# Fitting a nanobody to a TlpA family reductase

How can one binder satisfy both a polar loop, whose backbone and side chains need hydrogen-bond partners, and a greasy patch of strand and helix beside it? That is the chemical problem at this site on a TlpA family protein disulfide reductase from Bacteroidota.

Target sequence: MVYWKKIFSSFIILFITVVAAAQPKQGDQASEIALPSAKGDTIKLSSLKGKVVLLDFWASWCGPCRTANKGLAKIYDKFRDKGFEIYSVSFDDNKEDWIKAIKQDKIKWLQVNEPGKWDAKTAVDWDIYALPTTFLIDKDGLLLAMDLEGKALEKALKDLLED

Starting nanobody: AVQLQASGGGFVQPGGSLRLSCAASGFTFVLYIMGWFRQAPGKEREFVSAISGFGGITYYADSVKGRFTISRDNSKNTVYLQMNSLRAEDTATYYCAARRRSDVENEELYLYWGQGTQVTVSS

Backbone model:
């Protein structure tokens, strides 16, 4: 009497498809960002449709970001009443440092925070490897440009806002 | 005023090469995806190629892939189309155009159009 047990082990191989975050491409819809402000309210990037938006990635510990904030403040003052908004995402882990930097740099535009530095979900989704990084987004939510600053940014804003 | 001035067309034998240029003015060039379309007599205008303003993303119609190369120089506000291994079926008026959306083959979404330049491939 030969004992052989038919053990049909159905190994369900779960194929986990790791979909790499789509890198931002010009002319695509900007990927959603929904993050808390300093007051704790969630502000969505998509809520700014109808405005030209500068999406800004920074941190309080980023020296070049702190310098860039001064230039952005002048541009914001010039265009804020013309349908321009700045949506700044801080990767600060320490919210007190973030809030202190906002005050020190006299920032008046929208501010949200996602801790985790380079591992933050938004850093991965937007492929952020360096700070500062910016994206210009039109009134329909389309990604138009990356890393425009100074006179180039002003020219773009005039083109987009002054018809 | 927005202007797109295409140039570099001409008469060439099959297997020859031409380089088209399109000089842009009156808008902020880097904000736009630049495209080339062509229209042969009696045919509908068709997509040829497009290039993004940043990131180096290029698009080609299947009929020209491997023979045509699109490039741009943002410092000169100019987009180029290098056309190699030209064939009789490439005979057309070539138009450059500008758009913001990534659906680059949909000509209805192009905001600005050039007057075109004639390319004739004949023995």
């Amino acid at each position: 009497m030969v004992y052989w047990k038919k053990i049909f082990s159905s190994f369900i191989i779960l194929f986990i498809t790791v979909v790499a975050a789509a890198q931002p491409k010009q002319g695509d819809q900007a990927s959603e960002i929904a993050l808390p402000s300093a007051k704790g309210d969630t502000i969505k990037l998509s809520s700014l449709k109808g405005k030209v938006v500068l999406l800004d990635f920074w941190a309080s510990w980023c020296g070049p970001c702190r310098t860039a904030n001064k230039g952005l403040a002048k541009i914001y003052d010039k265009f804020r009443d013309k349908g321009f908004e700045i949506y700044s995402v801080s990767f600060d882990d320490n919210k007190e440092d973030w809030i202190k930097a906002i005050k020190q740099d006299k920032i008046k535009w929208l501010q949200v925070n996602e801790p985790g530095k380079w591992d933050a979900k938004t850093a991965v989704d937007w492929d952020i490897y360096a700070l500062p990084t910016t994206f210009l987004i039109d009134k329909d939510g389309l990604l138009l440009a990356m890393d425009l600053e100074g006179k180039a940014l002003e020219k773009a804003l005039k083109d987009l806002l002054e018809d | 005023a927005v202007q797109l001035q295409a140039s570099g067309g001409g008469f060439v034998q099959p297997g020859g090469s031409l380089r088209l240029s399109c000089a842009a003015s009156g808008f902020t060039f880097v904000l736009y995806i630049m495209g080339w379309f062509r229209q042969a007599p009696g045919k509908e205008r068709e997509f040829v190629s497009a290039i993004s303003g940043f990131g180096g993303i290029t698009y080609y119609a299947d009929s020209v892939k491997g023979r045509f190369t699109i490039s741009r120089d943002n410092s000169k506000n100019t987009v180029y189309l290098q056309m190699n291994s030209l064939r009789a079926e490439d005979t057309a008026t070539y138009y450059c155009a500008a758009r913001r959306r990534s659906d680059v083959e949909n000509e209805e979404l192009y905001l600005y159009w050039g007057q075109g330049t004639q390319v004739t491939v004949s023995s």

All structures here are computed, and every effect on binding is a prediction drawn from how a model rates the interface, with nothing measured. Residues are numbered sequentially along each chain, without an antibody numbering scheme.

At the start, the nanobody's CDR1 and CDR2 loops surround target Q26 and reach the hydrophobic patch, while CDR3 meets target G27, D28, L142 and L144. Every change is made to the nanobody, and each variant is compared with the template, meaning the best design so far.

## 1. S52L

Problem: S52 in CDR2 only grazes target Q26. What does a larger, nonpolar leucine do here?

Solution: The change is predicted to be harmless but brings no gain, so the template stays. L52 rests against target Q26, while binder F54 loses contact with target L144. The two effects may cancel.

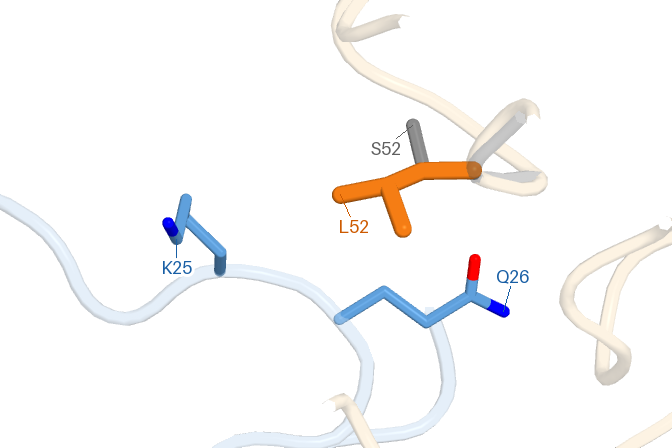
S52L beside target K25 and Q26, with the old side chain in gray, the new one in orange and target residues in blue. Throughout, dashed lines are the polar contacts of just the one model drawn; the text counts only contacts that most of the models share.

## 2. I33V/R101K

Problem: I33 in CDR1 lies against target Q26, and R101 in CDR3 against target L142. What follows from two conservative changes, I33V/R101K?

Solution: The modelled interface deteriorates, and both are dropped. V33 and K101 keep the same partners, but binder F54 loses target L143. Smaller side chains may support the loops less well, though neither change can be singled out.

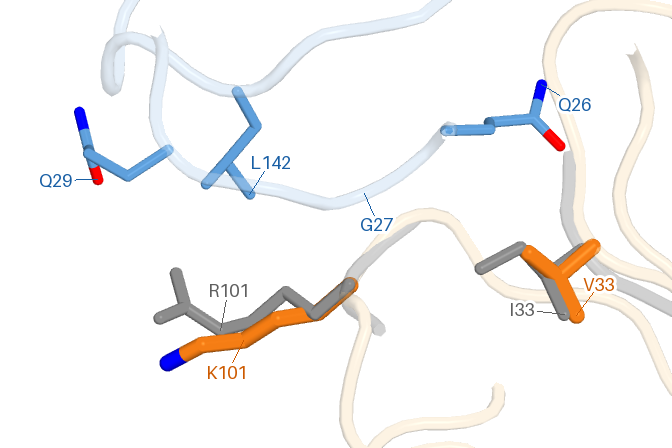
I33V/R101K with target Q26, G27, Q29 and L142.

## 3. V30I/R101S

Problem: V30 in CDR1 hydrogen-bonds to target Q26 through its backbone, and binder R101 leans on target L142. What if V30I/R101S enlarges the first and shrinks the second?

Solution: The pair is predicted to be helpful, and this variant becomes the template. I30 keeps the backbone bond, S101 just brushes target G27 and L142, and binder F54 gains a backbone hydrogen bond to target Q26. The loops may settle better around that glutamine, but the credit cannot be divided between the changes.

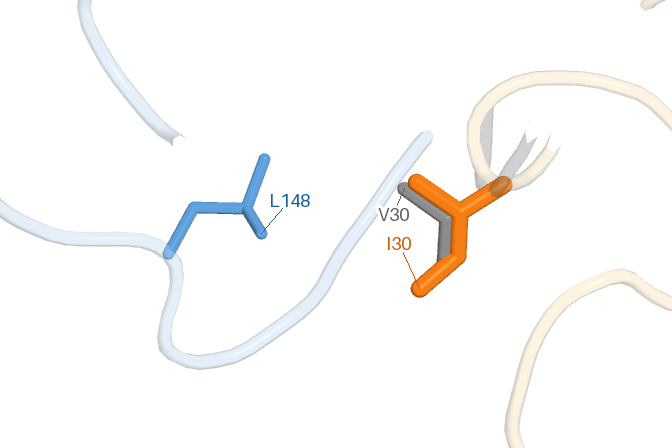
V30I with target L148.

## 4. G55R

Problem: G55 in CDR2 has no lasting contact with the target. What happens when it becomes a long, positively charged arginine?

Solution: The modelled interface improves, and G55R is carried forward. R55 lies along target Q23 and hydrogen-bonds to the backbone of target P24. Arginine carries hydrogen-bond donors at the end of a flexible chain, which probably lets it reach an unused stretch of the polar loop.

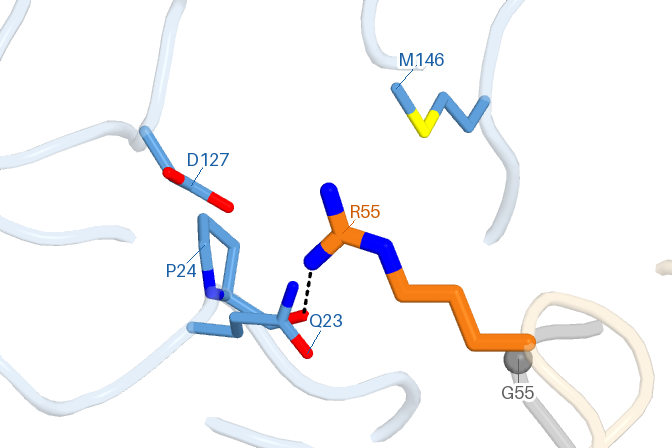
G55R with target Q23, P24, D127 and M146.

## 5. S101H

Problem: S101 in CDR3 makes only glancing contact with target G27 and L142. How does a histidine ring fare in its place?

Solution: Histidine is predicted to be harmful in this template, so serine stays. H101 sits against target L142, and the contacts do not explain the setback. A closer touch evidently does not guarantee a better modelled interface.

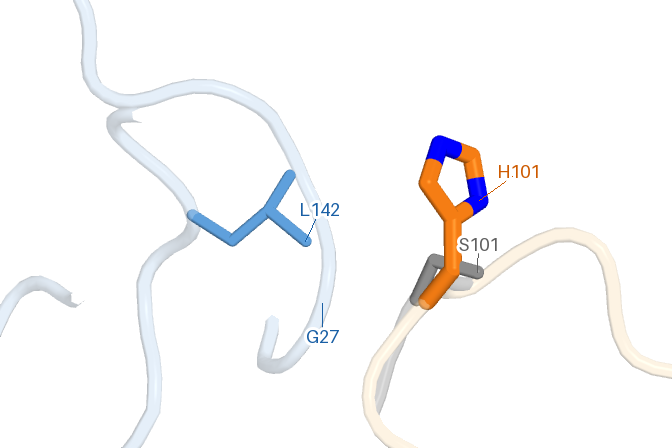
S101H with target G27 and L142.

## 6. F54L

Problem: F54 in CDR2 covers target Q26 and the strand residues L143, L144, A145 and M146, and its backbone bonds to Q26. How does leucine, also hydrophobic, compare?

Solution: With leucine the modelled interface deteriorates, and F54 is retained. L54 keeps the backbone bond and still touches target Q26 and M146, but loses L143, L144 and A145. The broad aromatic ring likely spans a surface that a smaller, branched side chain cannot.

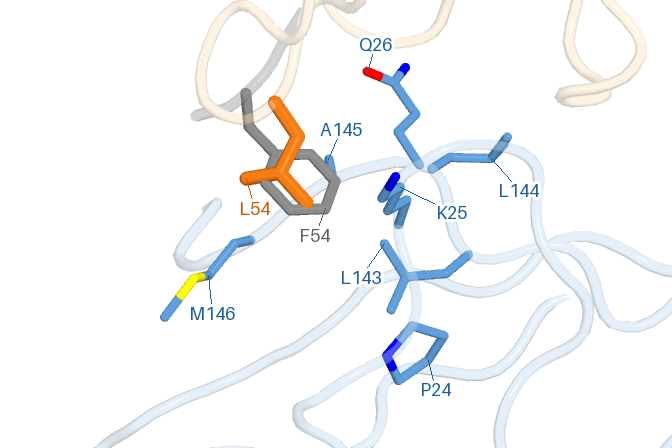
F54L with target P24, K25, Q26 and L143 through M146.

## 7. L31G

Problem: L31 in CDR1 bonds to target Q26 through its backbone and nestles against A156 and L160 on a target helix. What happens when glycine leaves only the backbone?

Solution: The change is predicted to be very harmful and is discarded. The variant cannot be placed reliably on the target, so no new contacts can be read. Losing the leucine probably removes a hydrophobic anchor, and glycine's flexibility may also loosen CDR1.

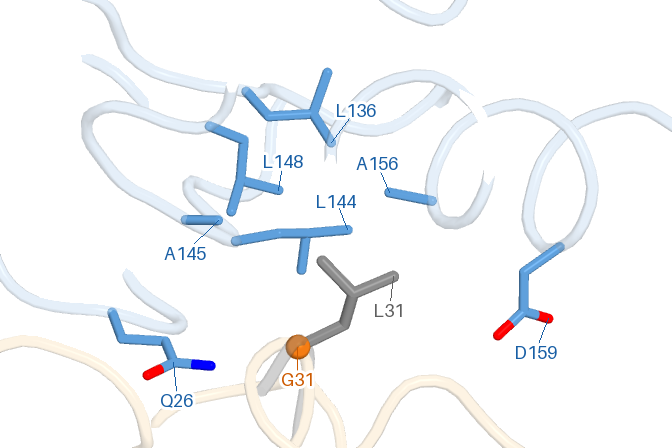
L31G laid onto the earlier design's pose, with target Q26, L136, L144, A145, L148, A156 and D159.

## 8. L31F

Problem: Binder L31 touches target A156 and L160 with an aliphatic side chain. What does the larger, aromatic phenylalanine do?

Solution: The modelled interface deteriorates, leaving the template unchanged. F31 keeps leucine's contacts and adds target L136, L144 and A145. However, binder T28 loses its packing and its backbone bond with target D159, and binder F54 trades target L143 for K25. The ring seems to win its extra contacts by displacing other parts of the binder.

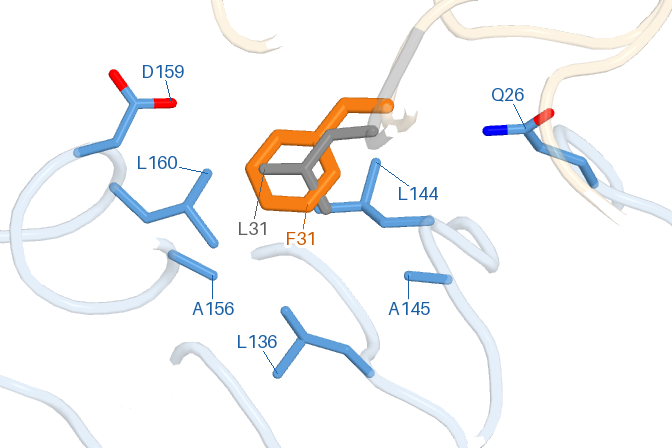
L31F with target Q26, L136, L144, A145, A156, D159 and L160.

## 9. L31I

Problem: Isoleucine matches leucine in size but branches closer to the backbone. What does L31I do where the binder meets target A156 and L160?

Solution: This swap is predicted to be harmless, and with nothing gained L31 stays. I31 keeps the backbone bond to target Q26 and the contact with L160, and touches L144 instead of A156. Taken together, the variants here suggest that a medium-sized aliphatic group matters more than its exact branching.

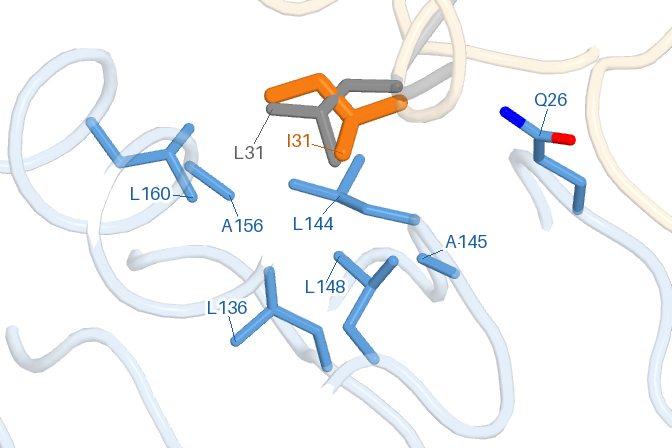
L31I with target Q26, L136, L144, A145, L148, A156 and L160.

## 10. R55I

Problem: R55 in CDR2 reaches target Q23 and the backbone of P24. What comes of putting a compact, hydrophobic isoleucine there?

Solution: The modelled interface deteriorates sharply, and arginine remains. I55 finds no stable partner on the target, although binder L31 picks up target L144. Isoleucine lacks arginine's reach and side-chain donors, and its branching may also strain a loop position that began as glycine.

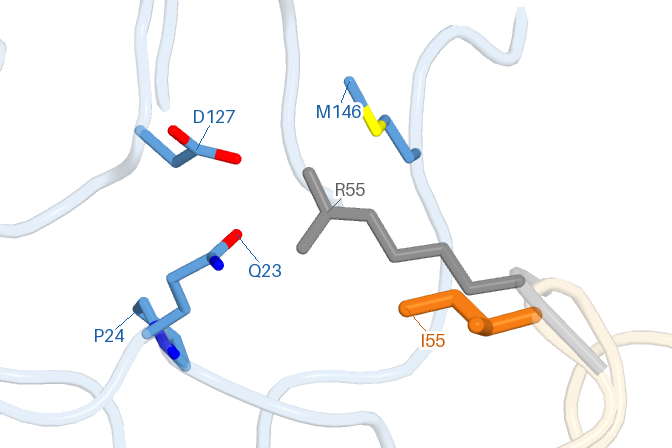
R55I with target Q23, P24, D127 and M146.

## 11. S102D

Problem: S102 in CDR3 sits against target G27, bonds to that residue's backbone through both its own backbone and its hydroxyl, and also hydrogen-bonds to target D28. With target K25 nearby, how does aspartate fare?

Solution: S102D is predicted to be harmful and is not kept. D102 forms a salt bridge with target K25 and still touches G27, but serine's hydrogen bonds vanish and the new negative charge lies near target D28. Binder F54 also exchanges target L143 for K25. The lost bonds and the repulsion probably outweigh the salt bridge.

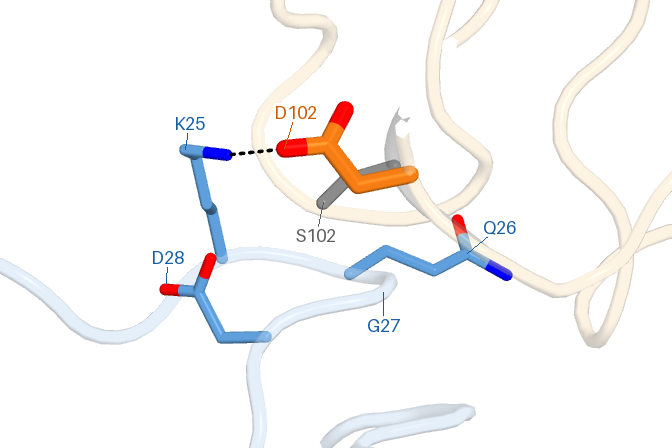
S102D with target K25, Q26, G27 and D28.

## 12. S101N

Problem: Binder S101 skims target G27 and L142. What is the effect of asparagine, which is polar, neutral and somewhat longer?

Solution: The modelled interface deteriorates, so the template stands. N101 presses against target L142, and binder R55 gains a salt bridge with target D127. Both look favorable, which leaves the result unexplained by the contacts.

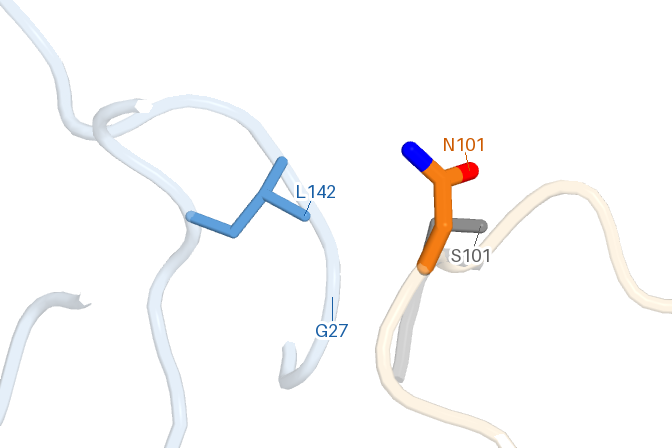
S101N with target G27 and L142.

## 13. S52L/S101H

Problem: In the present template, binder S52 rests on target Q26, while binder S101 lightly touches target G27 and L142. What do S52L and S101H do together?

Solution: The combination is predicted to be harmful, and neither change is adopted. L52 contacts target Q26, H101 contacts target L142, and binder R55 forms a salt bridge with target D127. Binder F54 gains target K25 but loses L143 and its backbone bond to Q26. That disturbance may contribute, but S101H alone is already unfavorable in this template, so leucine need not be at fault.

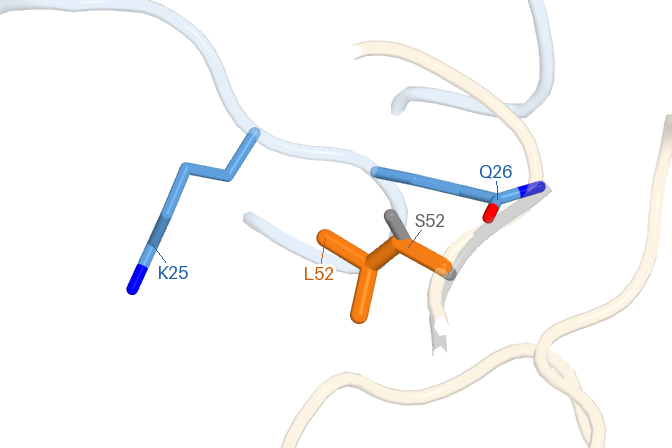
S52L with target K25 and Q26.

## 14. F54Y

Problem: The ring of binder F54 spans target Q26 and L143 through M146. What does adding a hydroxyl, as tyrosine, do?

Solution: Tyrosine is predicted to be harmful, and phenylalanine stays. Y54 adds a hydrogen bond to the backbone of target Q26 and keeps the other contacts except L143. The hydroxyl may shift the ring or be costly to strip of water. Both replacements at this position lose target L143, which suggests a close fit for phenylalanine.

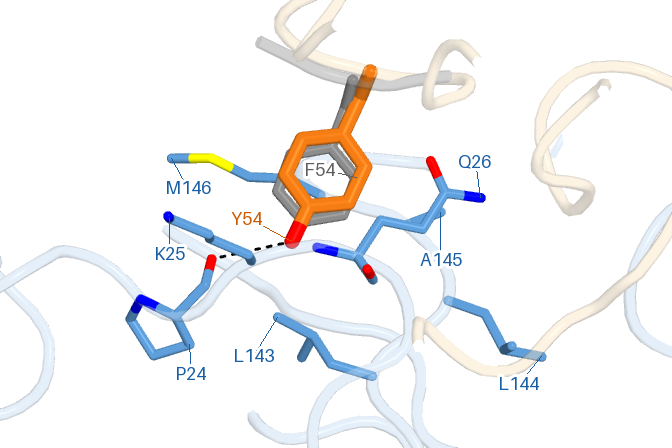
F54Y with target P24, K25, Q26 and L143 through M146.

## 15. R99T

Problem: R99 in CDR3 makes no persistent contact with the target. What follows when it becomes a small, neutral threonine?

Solution: The modelled interface improves, and R99T joins the template. T99 has no persistent target contact either, so the contacts offer no explanation. An indirect effect on the shape or charge of CDR3 is possible.

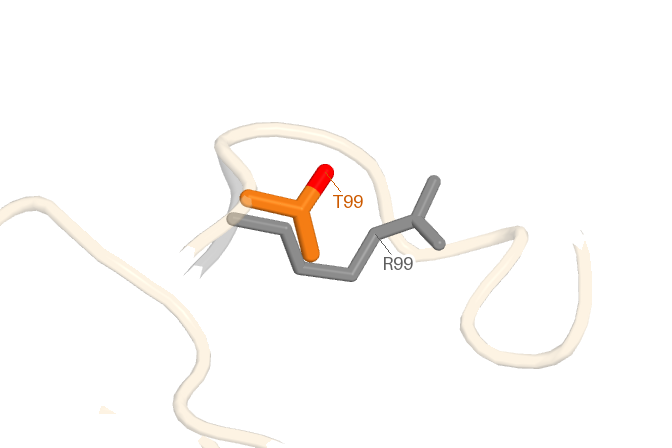
R99T, with no target residue close enough to be drawn.

## 16. S101H

Problem: With T99 in place, binder S101 still only brushes target G27 and L142. How does histidine fare in this setting?

Solution: Here S101H is predicted to be harmless, though no better, and serine is kept. H101 lies against target L142 as it does in variant 5. The two templates differ only by R99T, so tolerance at position 101 appears to depend on the rest of CDR3.

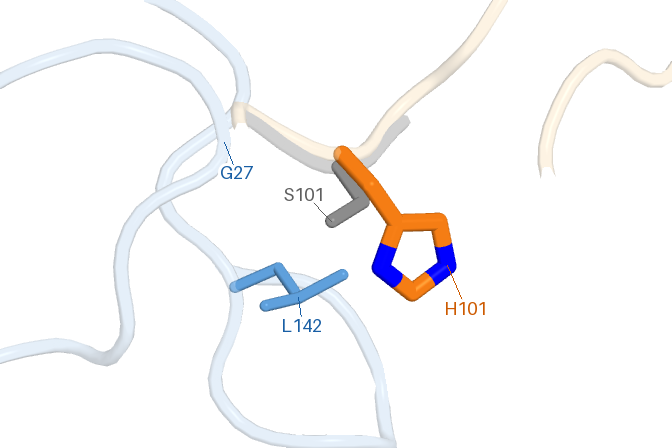
S101H in the T99 template, with target G27 and L142.

## What this target wants from a binder

The best design carries V30I/G55R/R99T/R101S. Its interface is modelled with confidence and is predicted to be far better than the starting one.

Final nanobody: AVQLQASGGGFVQPGGSLRLSCAASGFTFILYIMGWFRQAPGKEREFVSAISGFRGITYYADSVKGRFTISRDNSKNTVYLQMNSLRAEDTATYYCAATRSSDVENEELYLYWGQGTQVTVSS

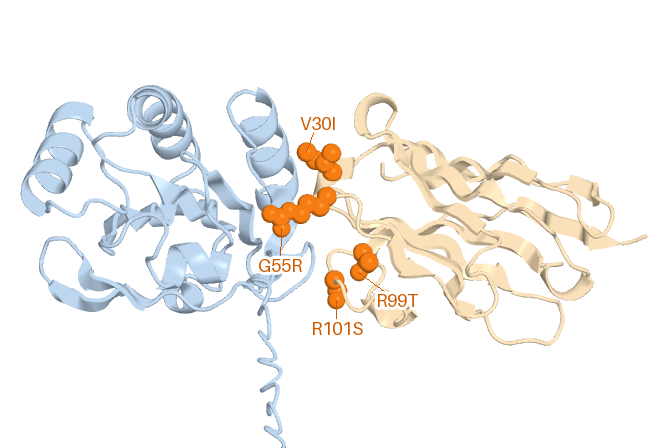
The whole final complex, with the target in pale blue, the binder in pale orange and the side chains of V30I/G55R/R99T/R101S as orange spheres.

The predictions favor a binder that surrounds target Q26, with backbone hydrogen bonds from positions 30, 31, 53 and 54 and packing from I33, S52 and F54. Along the rest of the polar loop, they favor a long hydrogen-bond donor, R55, reaching target Q23 and P24, and a small hydroxyl, S102, meeting target G27 and D28.

On the hydrophobic patch, they favor phenylalanine at binder position 54 across the target strand, and leucine or isoleucine at 31 against the helix, where binder T28 also bonds to target D159. In the final model, binder I30 touches target L148 as well. Threonine is preferred to arginine at binder position 99 despite making no steady contact, and no replacement tried improves on serine at 101.

The predictions argue against removing or enlarging the side chain at 31, shrinking or hydroxylating F54, putting a short, branched hydrophobe at 55, and placing a negative charge beside target D28. Added contacts are not enough in these models, particularly when they cost the binder contacts it already has.